# A minibinder against a Chryseobacterium DUF2004 protein

Target, a DUF2004 domain-containing protein from the Chryseobacterium group: MKIIYYLFLILMLASCSKNSSQPKNDSSMKYFETLNFKNLTDSYISKDINIDGNKISIDLNFENNQPTTKELKNLNQFLDKLSKTVETNDSRIKSEFKSPNENSVKDYITHHLSEISTDELQHLIDVKDKSKTDEVRLLEKLRLKRIGIYPQDNNQYSVFDYTIGEELTQYLIVILTDKEGKIIDITMES

Starting minibinder, 63 residues: MKEIIKKISKYAASPVSKDETPEKVQELYEKASRFFEENGASEEEIYPMDQFFARRMRKVKNS

Computed backbone of the complex, before any changes:
């Protein structure tokens, strides 16, 4: 069906907003200091933030505009320790690469070393520098691009998207965490 | 494009419906992708749309 899927997307667009907006909020969270979480006007909020000198995008994705007090407490705690979670994820990527076992991080690196042309590779990494392997140099180019947070979902709370460069590849390393920042899964995705 | 991205975000964040299948998610993704292409969506708009559907697929497959 044809028009039903398109109509489904259009009907989602037809949602009416709340009648009154509050210009000031009485609650704030790290990275979202101006947002009033007790009177949300949008269910999707996206912005750029800085973590350890790196600009990344972060988005909040609510099922509805009425998160519970518990959900807000969990979100606040998650955001307060987000920089630490990123450090943990960055370290985990390095340890996955060094692991004797096959894993998505090794697959990502191996895939891209075989698929990136020699000309592109020479612009991305210094292949003449023999102090490191090309694998290690490519791993060092893997950067956090986006954090997606789903504050009302206890099973798949957040994702951390890593890339060597959006202009080079559509593939990502994705780290899935719970609301405490514990890693649930690491996958290679497109 | 901005309003459609918001709707797709809400879809990705919502509970899985009882009769939702991976095939239905894929069909909706293909329609959304065609719509974005036909309306000249930028990579910055396509990227979040792709990730929202990837999440939806994970939720449906795990339900």
């Amino acid at each position: 069906m044809k028009i039903i899927y398109y109509l489904f997307l259009i009907l989602m667009l037809a949602s009416c907003s709340k009648n009154s907006s509050q210009p000031k909020n009485d609650s704030s969270m790290k990275y979202f200091e101006t947002l009033n979480f007790k009177n949300l006007t949008d269910s999707y909020i996206s912005k750029d933030i800085n973590i350890d000198g790196n600009k990344i995008s972060i988005d909040l994705n609510f099922e509805n505009n009425q998160p519970t007090t518990k959900e807000l407490k969990n979100l606040n705690q998650f955001l307060d320790k987000l920089s630490k979670t990123v450090e943990t994820n960055d370290s985990r990527i390095k340890s996955e690469f060094k692991s004797p076992n096959e894993n998505s991080v090794k697959d990502y690196i191996t895939h891209h070393l075989s698929e990136i042309s020699t000309d592109e590779l020479q612009h991305l990494i210094d292949v003449k520098d023999k102090s490191k392997t090309d694998e290690v140099r490519l791993l060092e180019k893997l950067r956090l691009k986006r954090i997606g947070i789903y504050p009302q979902d206890n099973n798949q709370y957040s994702v951390f998207d890593y890339t060597i460069g959006e202009e080079l590849t559509q593939y990502l390393i994705v780290i899935l965490t719970d609301k405490e920042g514990k890693i649930i899964d690491i996958t290679m995705e497109s | 494009m901005k309003e459609i991205i918001k709707k797709i975000s809400k879809y990705a964040a919502s509970p899985v419906s009882k009769d939702e299948t991976p095939e239905k998610v894929q069909e909706l993704y293909e329609k959304a992708s065609r719509f974005f292409e036909e309306n000249g969506a930028s990579e910055e708009e396509i990227y979040p749309m792709d990730q929202f559907f990837a999440r939806r697929m994970r939720k449906v497959k795990n339900s």

The site lay across target strands and their neighboring loops. Binder helix 1 rested against target D42, Y44, N61 and E63. Helix 3 ran from target K145, R146 and D161 toward Y150, D153, Q156 and E189.

All structures and binding effects here came from computation rather than measurement. Each candidate was built on, and compared with, the best design at that point, called the parent.

## Helix 2 and the basic end of helix 3

K to R at position 24 was predicted to tie with the parent. Neither side chain made lasting contact with the target from this spot in helix 2, so exchanging positive charges probably changed little. The parent was kept.

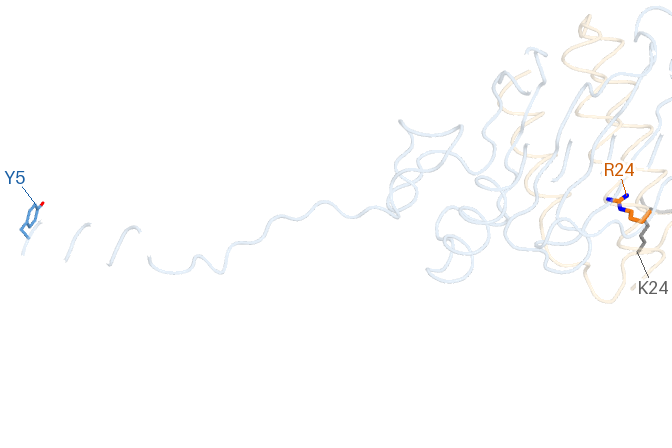
K to R at binder position 24 near target Y5, with the old side chain gray, the new one orange and target residues blue. Dashes in these pictures mark polar contacts in a single prediction; a bond that most other predictions lack is treated as absent in the text.

The candidate with I to V at position 5 and R to L at position 58 had a strongly unfavorable effect on predicted binding and was dropped. Binder V5 still lay against target Y44, and binder A13 picked up target E63. Binder L58, however, only grazed target Q156 and E189, whereas arginine had formed a salt bridge with E189. Either mutation could have contributed.

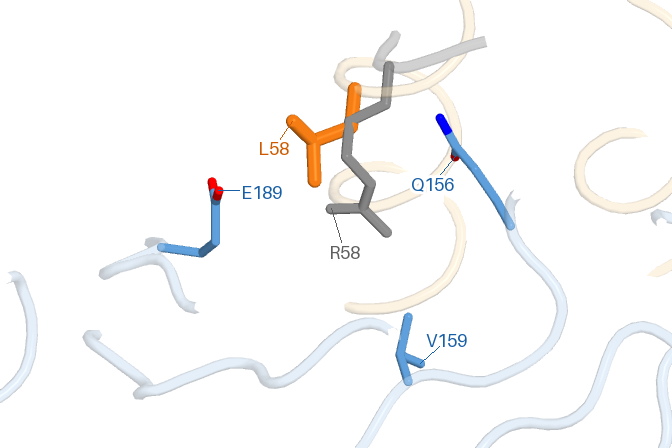
R to L at binder position 58, with target Q156, V159 and E189.

In the model, K to A at position 59 left the binder no better or worse at binding. Alanine gave up the salt bridge to target D153 and the pose moved, which suggested that this charge pair was dispensable. The parent stayed.

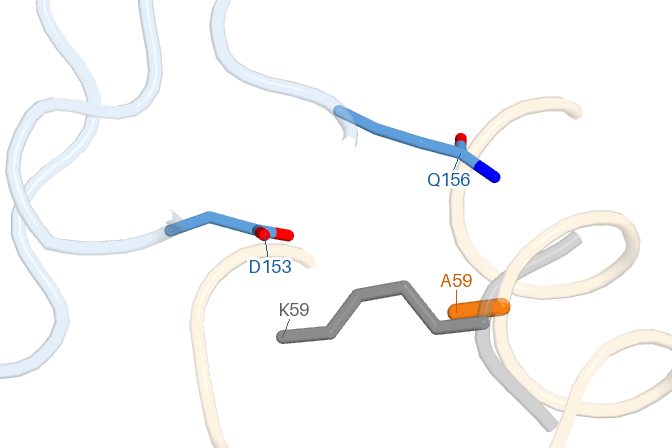
K to A at binder position 59, with target D153 and Q156.

With R to L at position 55 and R to Q at position 58, the binder was expected to bind far worse. Binder R55 had rested on target Y150, paired with D153 and hydrogen bonded to the Q156 backbone, while binder R58 had paired with target E189. Removing both charges beside an acidic patch may have been too much, but the candidate could not be placed reliably, so its contacts were unknown. It was discarded.

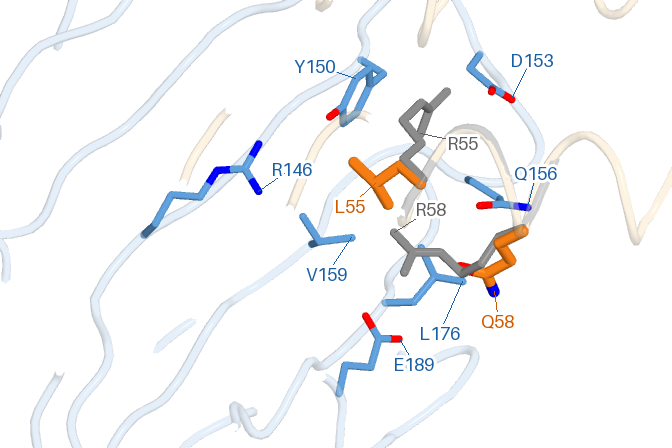
R to L at binder position 55 and R to Q at 58, overlaid on the earlier pose, with target Y150, D153, Q156 and E189.

R to H at position 55 had the predicted advantage over the parent. Histidine lost the salt bridge to target D153 and the backbone hydrogen bond, but settled against target Y150 and Q156. Binder R58 also gained a backbone hydrogen bond with target Q156. A compact ring may have fitted this surface better than a long, flexible chain. This candidate became the parent.

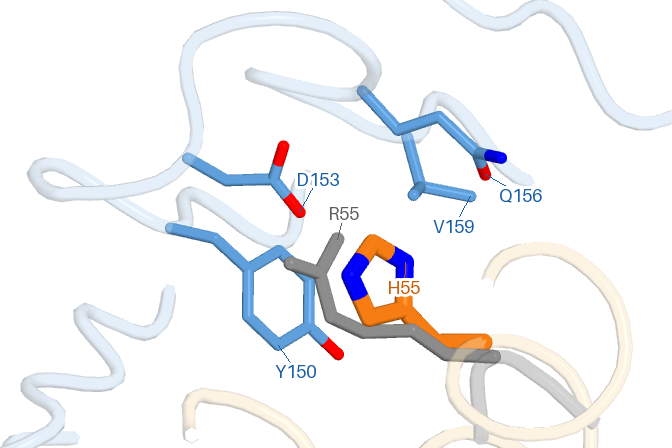
R to H at binder position 55, with target Y150, D153 and Q156.

## Helix 3 from target R146 to Q156

P to M at position 48, together with Q to R at position 51, was favorable for computed binding. Proline had only brushed target Y44, whereas methionine lay against target R146. Binder R51 kept glutamine's contact with target R146 and reached further, touching L172, forming a salt bridge with E189 and hydrogen bonding to the S190 backbone. Arginine suits such mixed surroundings because it has a nonpolar stem and a charged tip. The mutations were not tested separately, and both were carried into the new parent.

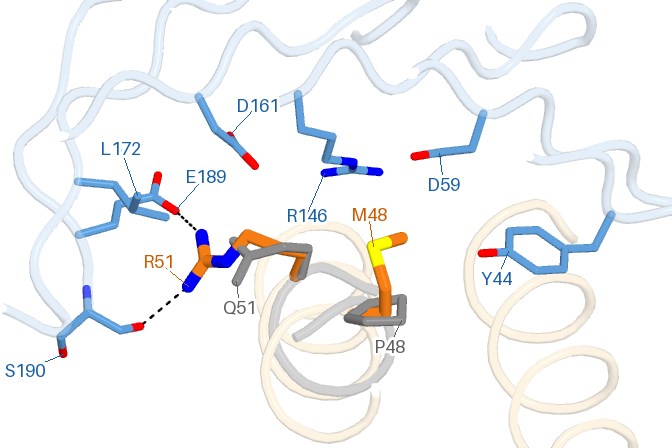
P to M at binder position 48 and Q to R at 51, with target Y44, R146, L172, E189 and S190.

R to K at position 58 appeared to leave modelled binding unchanged. Lysine retained the salt bridge to target E189 but lost arginine's packing and hydrogen bonds with target Q156. Binder N62 formed a hydrogen bond to that glutamine instead, perhaps compensating. The parent kept R58.

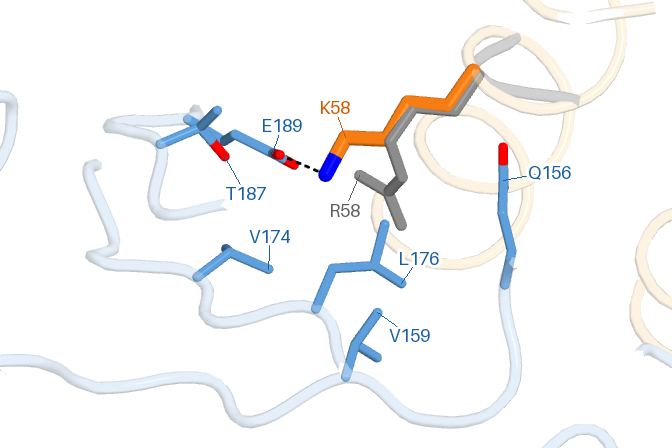
R to K at binder position 58, with target Q156 and E189.

The candidate with M to Q at position 48 was predicted to bind about the same. It traded packing on target R146 for a hydrogen bond to target D59. Binder R51 also gained a salt bridge to target D161, and binder H55 a hydrogen bond to target D153. The position seemed to accept polar as well as nonpolar contacts, and M48 remained.

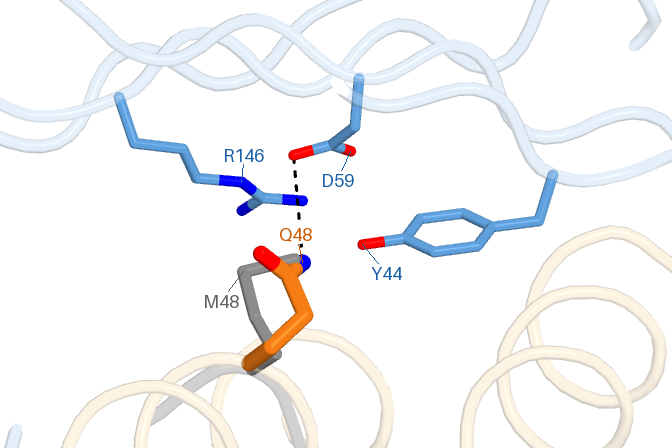
M to Q at binder position 48, with target Y44, D59 and R146.

## Helix 1 and the tyrosine of helix 3

Against A to I at position 12 combined with Y to E at position 47, the parent held a large predicted advantage and was kept. Binder Y47 had lain against target K145, R146 and L172 and hydrogen bonded to D161. Glutamate lost all of this and sat near the like charge of target E166. Binder I12, like alanine, hardly reached target Y150. The pose moved, and binder K10 and A13 lost their contacts with target E63 and N61, respectively. Losing the tyrosine was a plausible cause, but could not be separated from the change at position 12.

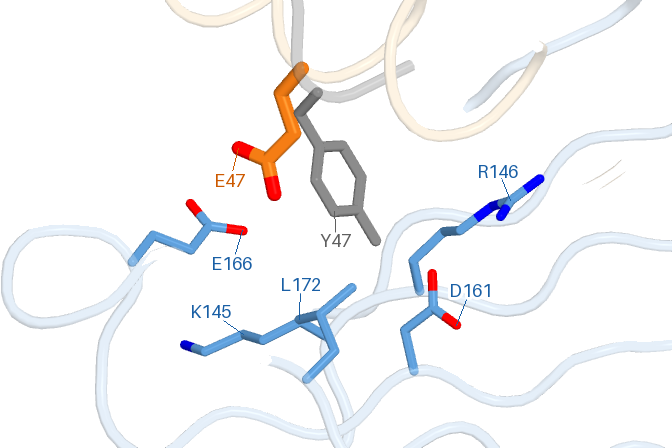
Y to E at binder position 47, with target K145, R146, D161, E166 and L172.

A to L at position 12, on its own, was strongly unfavorable for predicted binding and was rejected. Leucine made no stable target contact. Binder A13 came away from target N61 and F62, and binder F52 from target N61, although binder H55 gained hydrogen bonds with target D153 and Q156. Bulk here may have disturbed how helix 1 sat, which could also account for part of the loss in the isoleucine candidate.

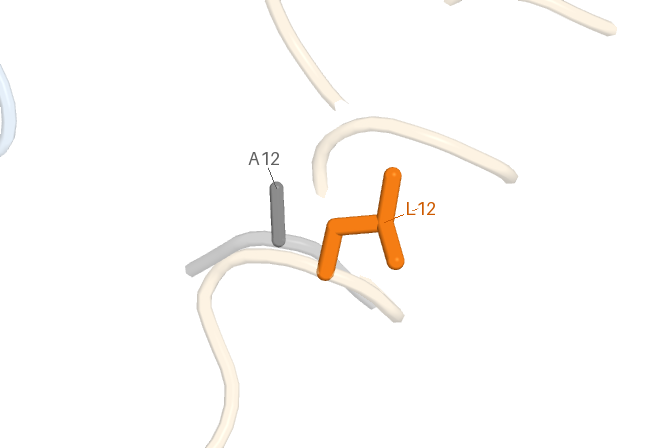
A to L at binder position 12, with no target residue near enough to be drawn.

In the model, K to R at position 6 with A to S at position 13 neither helped nor hurt binding. Binder R6 preserved the salt bridge to target D42 and leaned on that residue instead of Y44. Binder S13 replaced packing on target N61 and F62 with a hydrogen bond to the N61 backbone and contact with E63. Binder H55 hydrogen bonded to target D153 and took over from binder R58 in the backbone bond with target Q156. These conservative mutations seemed to be tolerated together, but were not adopted.

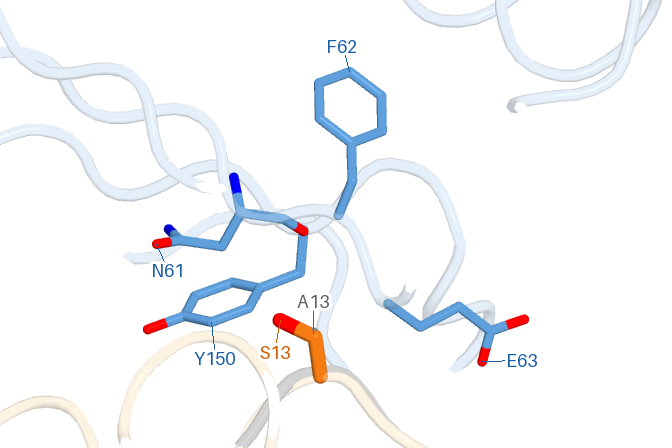
A to S at binder position 13, with target N61, F62 and E63.

## Along the length of helix 3

With H to F at position 55, the binder was expected to bind about as well as before. Phenylalanine covered target Y150 and Q156 as histidine had, and also touched D153. A backbone hydrogen bond with target Q156 moved from binder position 58 to 55, and binder R58 met target L176. Ring shape therefore seemed to matter more than histidine's polar atoms. H55 stayed.

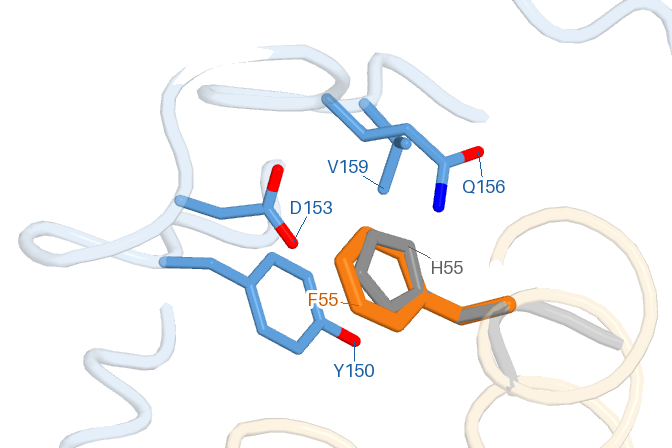
H to F at binder position 55, with target Y150, D153 and Q156.

E to D at position 44 drew level with the parent in predicted binding and was not taken forward. The binder's glutamate had only skimmed target K145, and the shorter aspartate made no persistent contact, so there was probably little to lose.

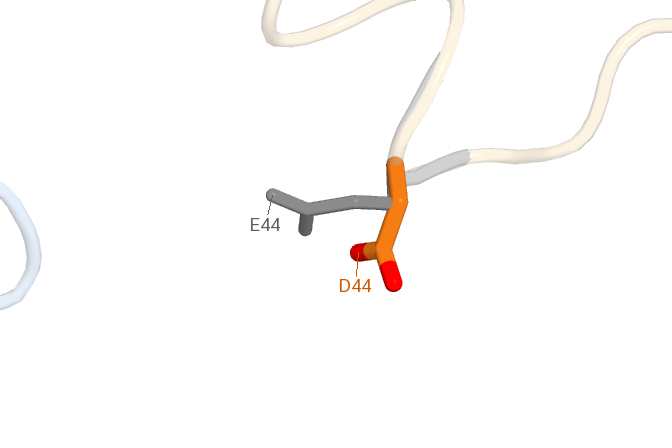
E to D at binder position 44, with no target residue near enough to be drawn.

R to H at position 51 with K to L at position 59 was highly unfavorable for computed binding. Binder H51 kept contact with target L172 but lost R146, the E189 salt bridge and the S190 backbone bond. Binder L59 exchanged the salt bridge to target D153 for packing on Q156, and binder R58 touched target L176. Because alanine at position 59 had been tolerated in an earlier parent, the loss of R51 was the likelier cause, though it was not isolated. The parent was retained.

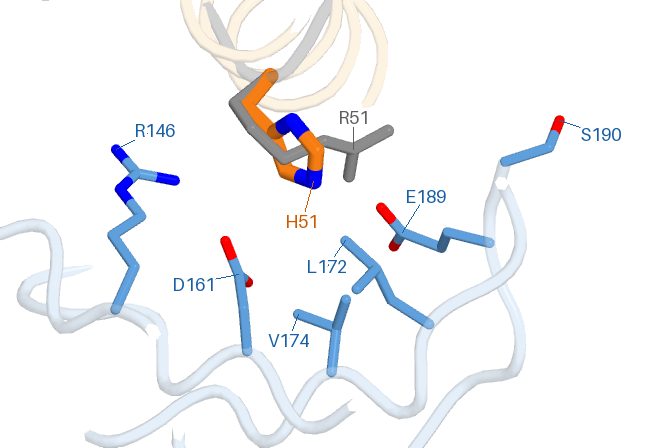
R to H at binder position 51, with target R146, L172, E189 and S190.

R to H at position 58 appeared to make no difference to modelled binding. Histidine lost the salt bridge to target E189 but hydrogen bonded to target Q156 and D185, and binder K59 gained a backbone bond with Q156. Binder R51 left the target S190 backbone for a salt bridge with D161, close to the like charge of target R146. Other polar contacts apparently could replace the salt bridge at position 58. The parent was unchanged.

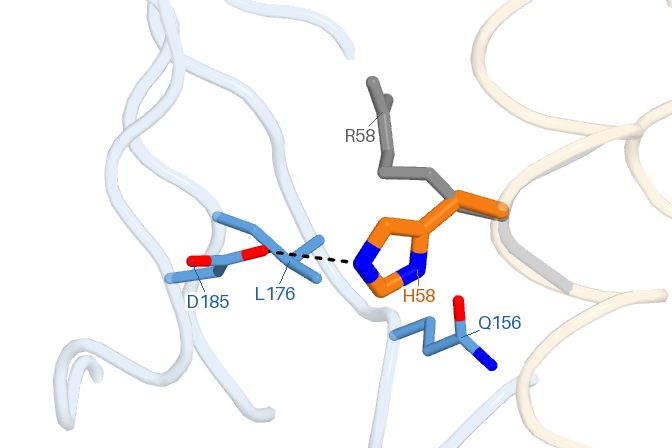
R to H at binder position 58, with target Q156, L176 and D185.

## Contacts around target N61, R146 and Y150

The candidate with A to F at position 13 and R to L at position 58 was predicted to bind far worse and was set aside. Binder F13 touched target N61 and Y150 but left F62. Binder L58 still lay against target Q156, without arginine's hydrogen bonds or salt bridge. The pose moved and binder K10 lost target E63, while binder K6, M48 and H55 gained contacts with target D42, Y44 and Q156, respectively. The large ring may have displaced helix 1, but leucine at position 58 had also featured in an earlier large loss.

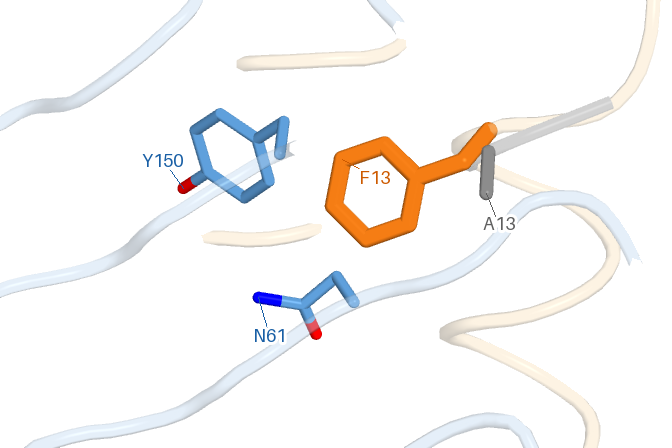
A to F at binder position 13, with target N61 and Y150.

M to Y at position 48 produced a predicted tie. Tyrosine rested on target R146 as methionine had, and binder H55 gained a hydrogen bond to target D153. Together with the glutamine result, this suggested a permissive position. M48 was kept.

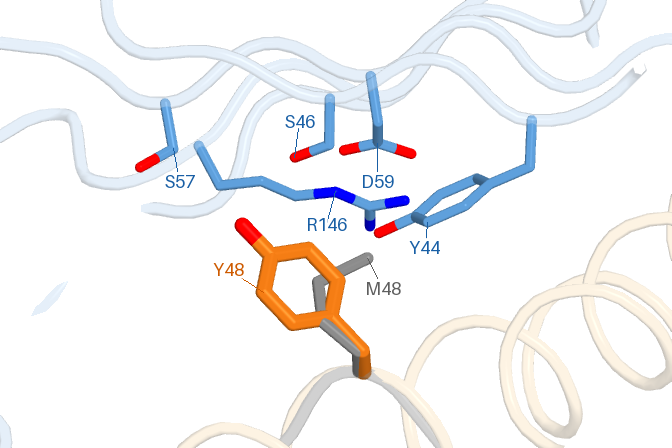
M to Y at binder position 48, with target Y44, D59 and R146.

H to F at position 55 with R to E at position 58 was neutral for predicted binding and did not replace the parent. Binder F55 covered target Y150 and Q156 and made a backbone hydrogen bond with the latter. Binder E58 scarcely reached target Q156 and lost the E189 salt bridge. Binder R51 gave up packing on target R146 and its S190 bond, pairing with D161 while remaining near R146's positive charge. The contacts did not clearly explain why reversing the charge cost so little, but a positive charge at position 58 was evidently optional in this background.

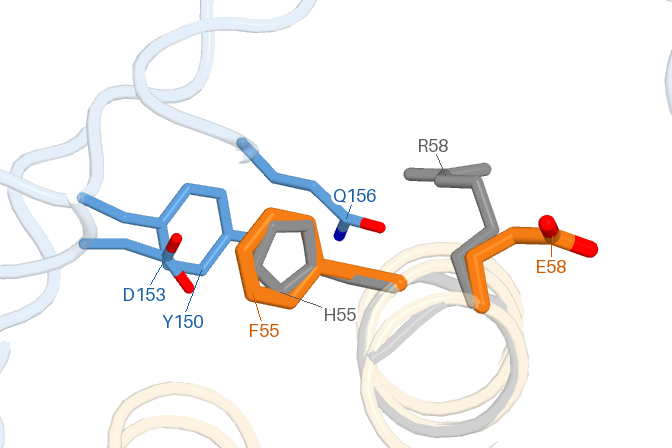
H to F at binder position 55 and R to E at 58, with target Y150, D153 and Q156.

## The resulting interface

The best design carried P to M at position 48, Q to R at position 51 and R to H at position 55. It was predicted to bind far better than the starting design, with a confidently modelled interface.

Final sequence: MKEIIKKISKYAASPVSKDETPEKVQELYEKASRFFEENGASEEEIYMMDRFFAHRMRKVKNS

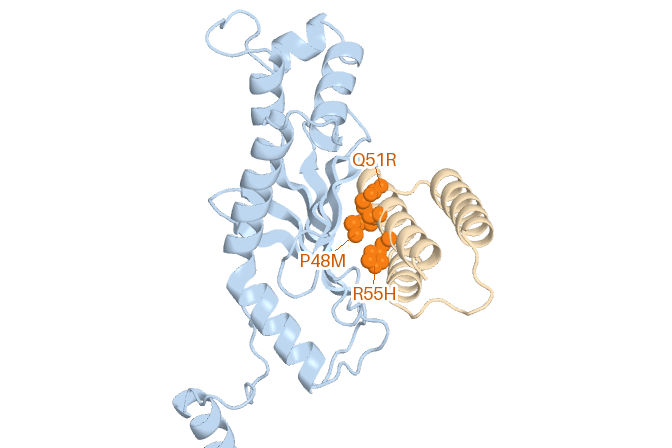
The whole final complex, with the target pale blue, the binder pale orange and side chains that differ from the start as orange spheres.

On helix 3, the predictions favored a ring at position 55, either H or F, against target Y150 and Q156. They also supported a long, positive side chain at position 51 reaching target E189 or D161, and tyrosine at position 47 against target K145, R146 and L172, although both inferences rested on paired mutations. Binder F52 lay against target Y44, N61 and Y150 but was never varied. Position 48 accepted M, Q or Y, and position 58 accepted R, K, H or, alongside F55, E. Positions 24, 44 and 59 tolerated the single mutations tried.

On helix 1, binder I5, K6, S9 and K10 held the target surface formed by D42, Y44, N61 and E63. The predictions favored a positive side chain at position 6 beside target D42, alanine at position 12, and A or S at position 13. The clearest thing to avoid was bulk at position 12. Candidates with F13, E47, H51, L58, or L55 with Q58 also had much weaker predicted binding, though each carried a pair of mutations that left the cause uncertain.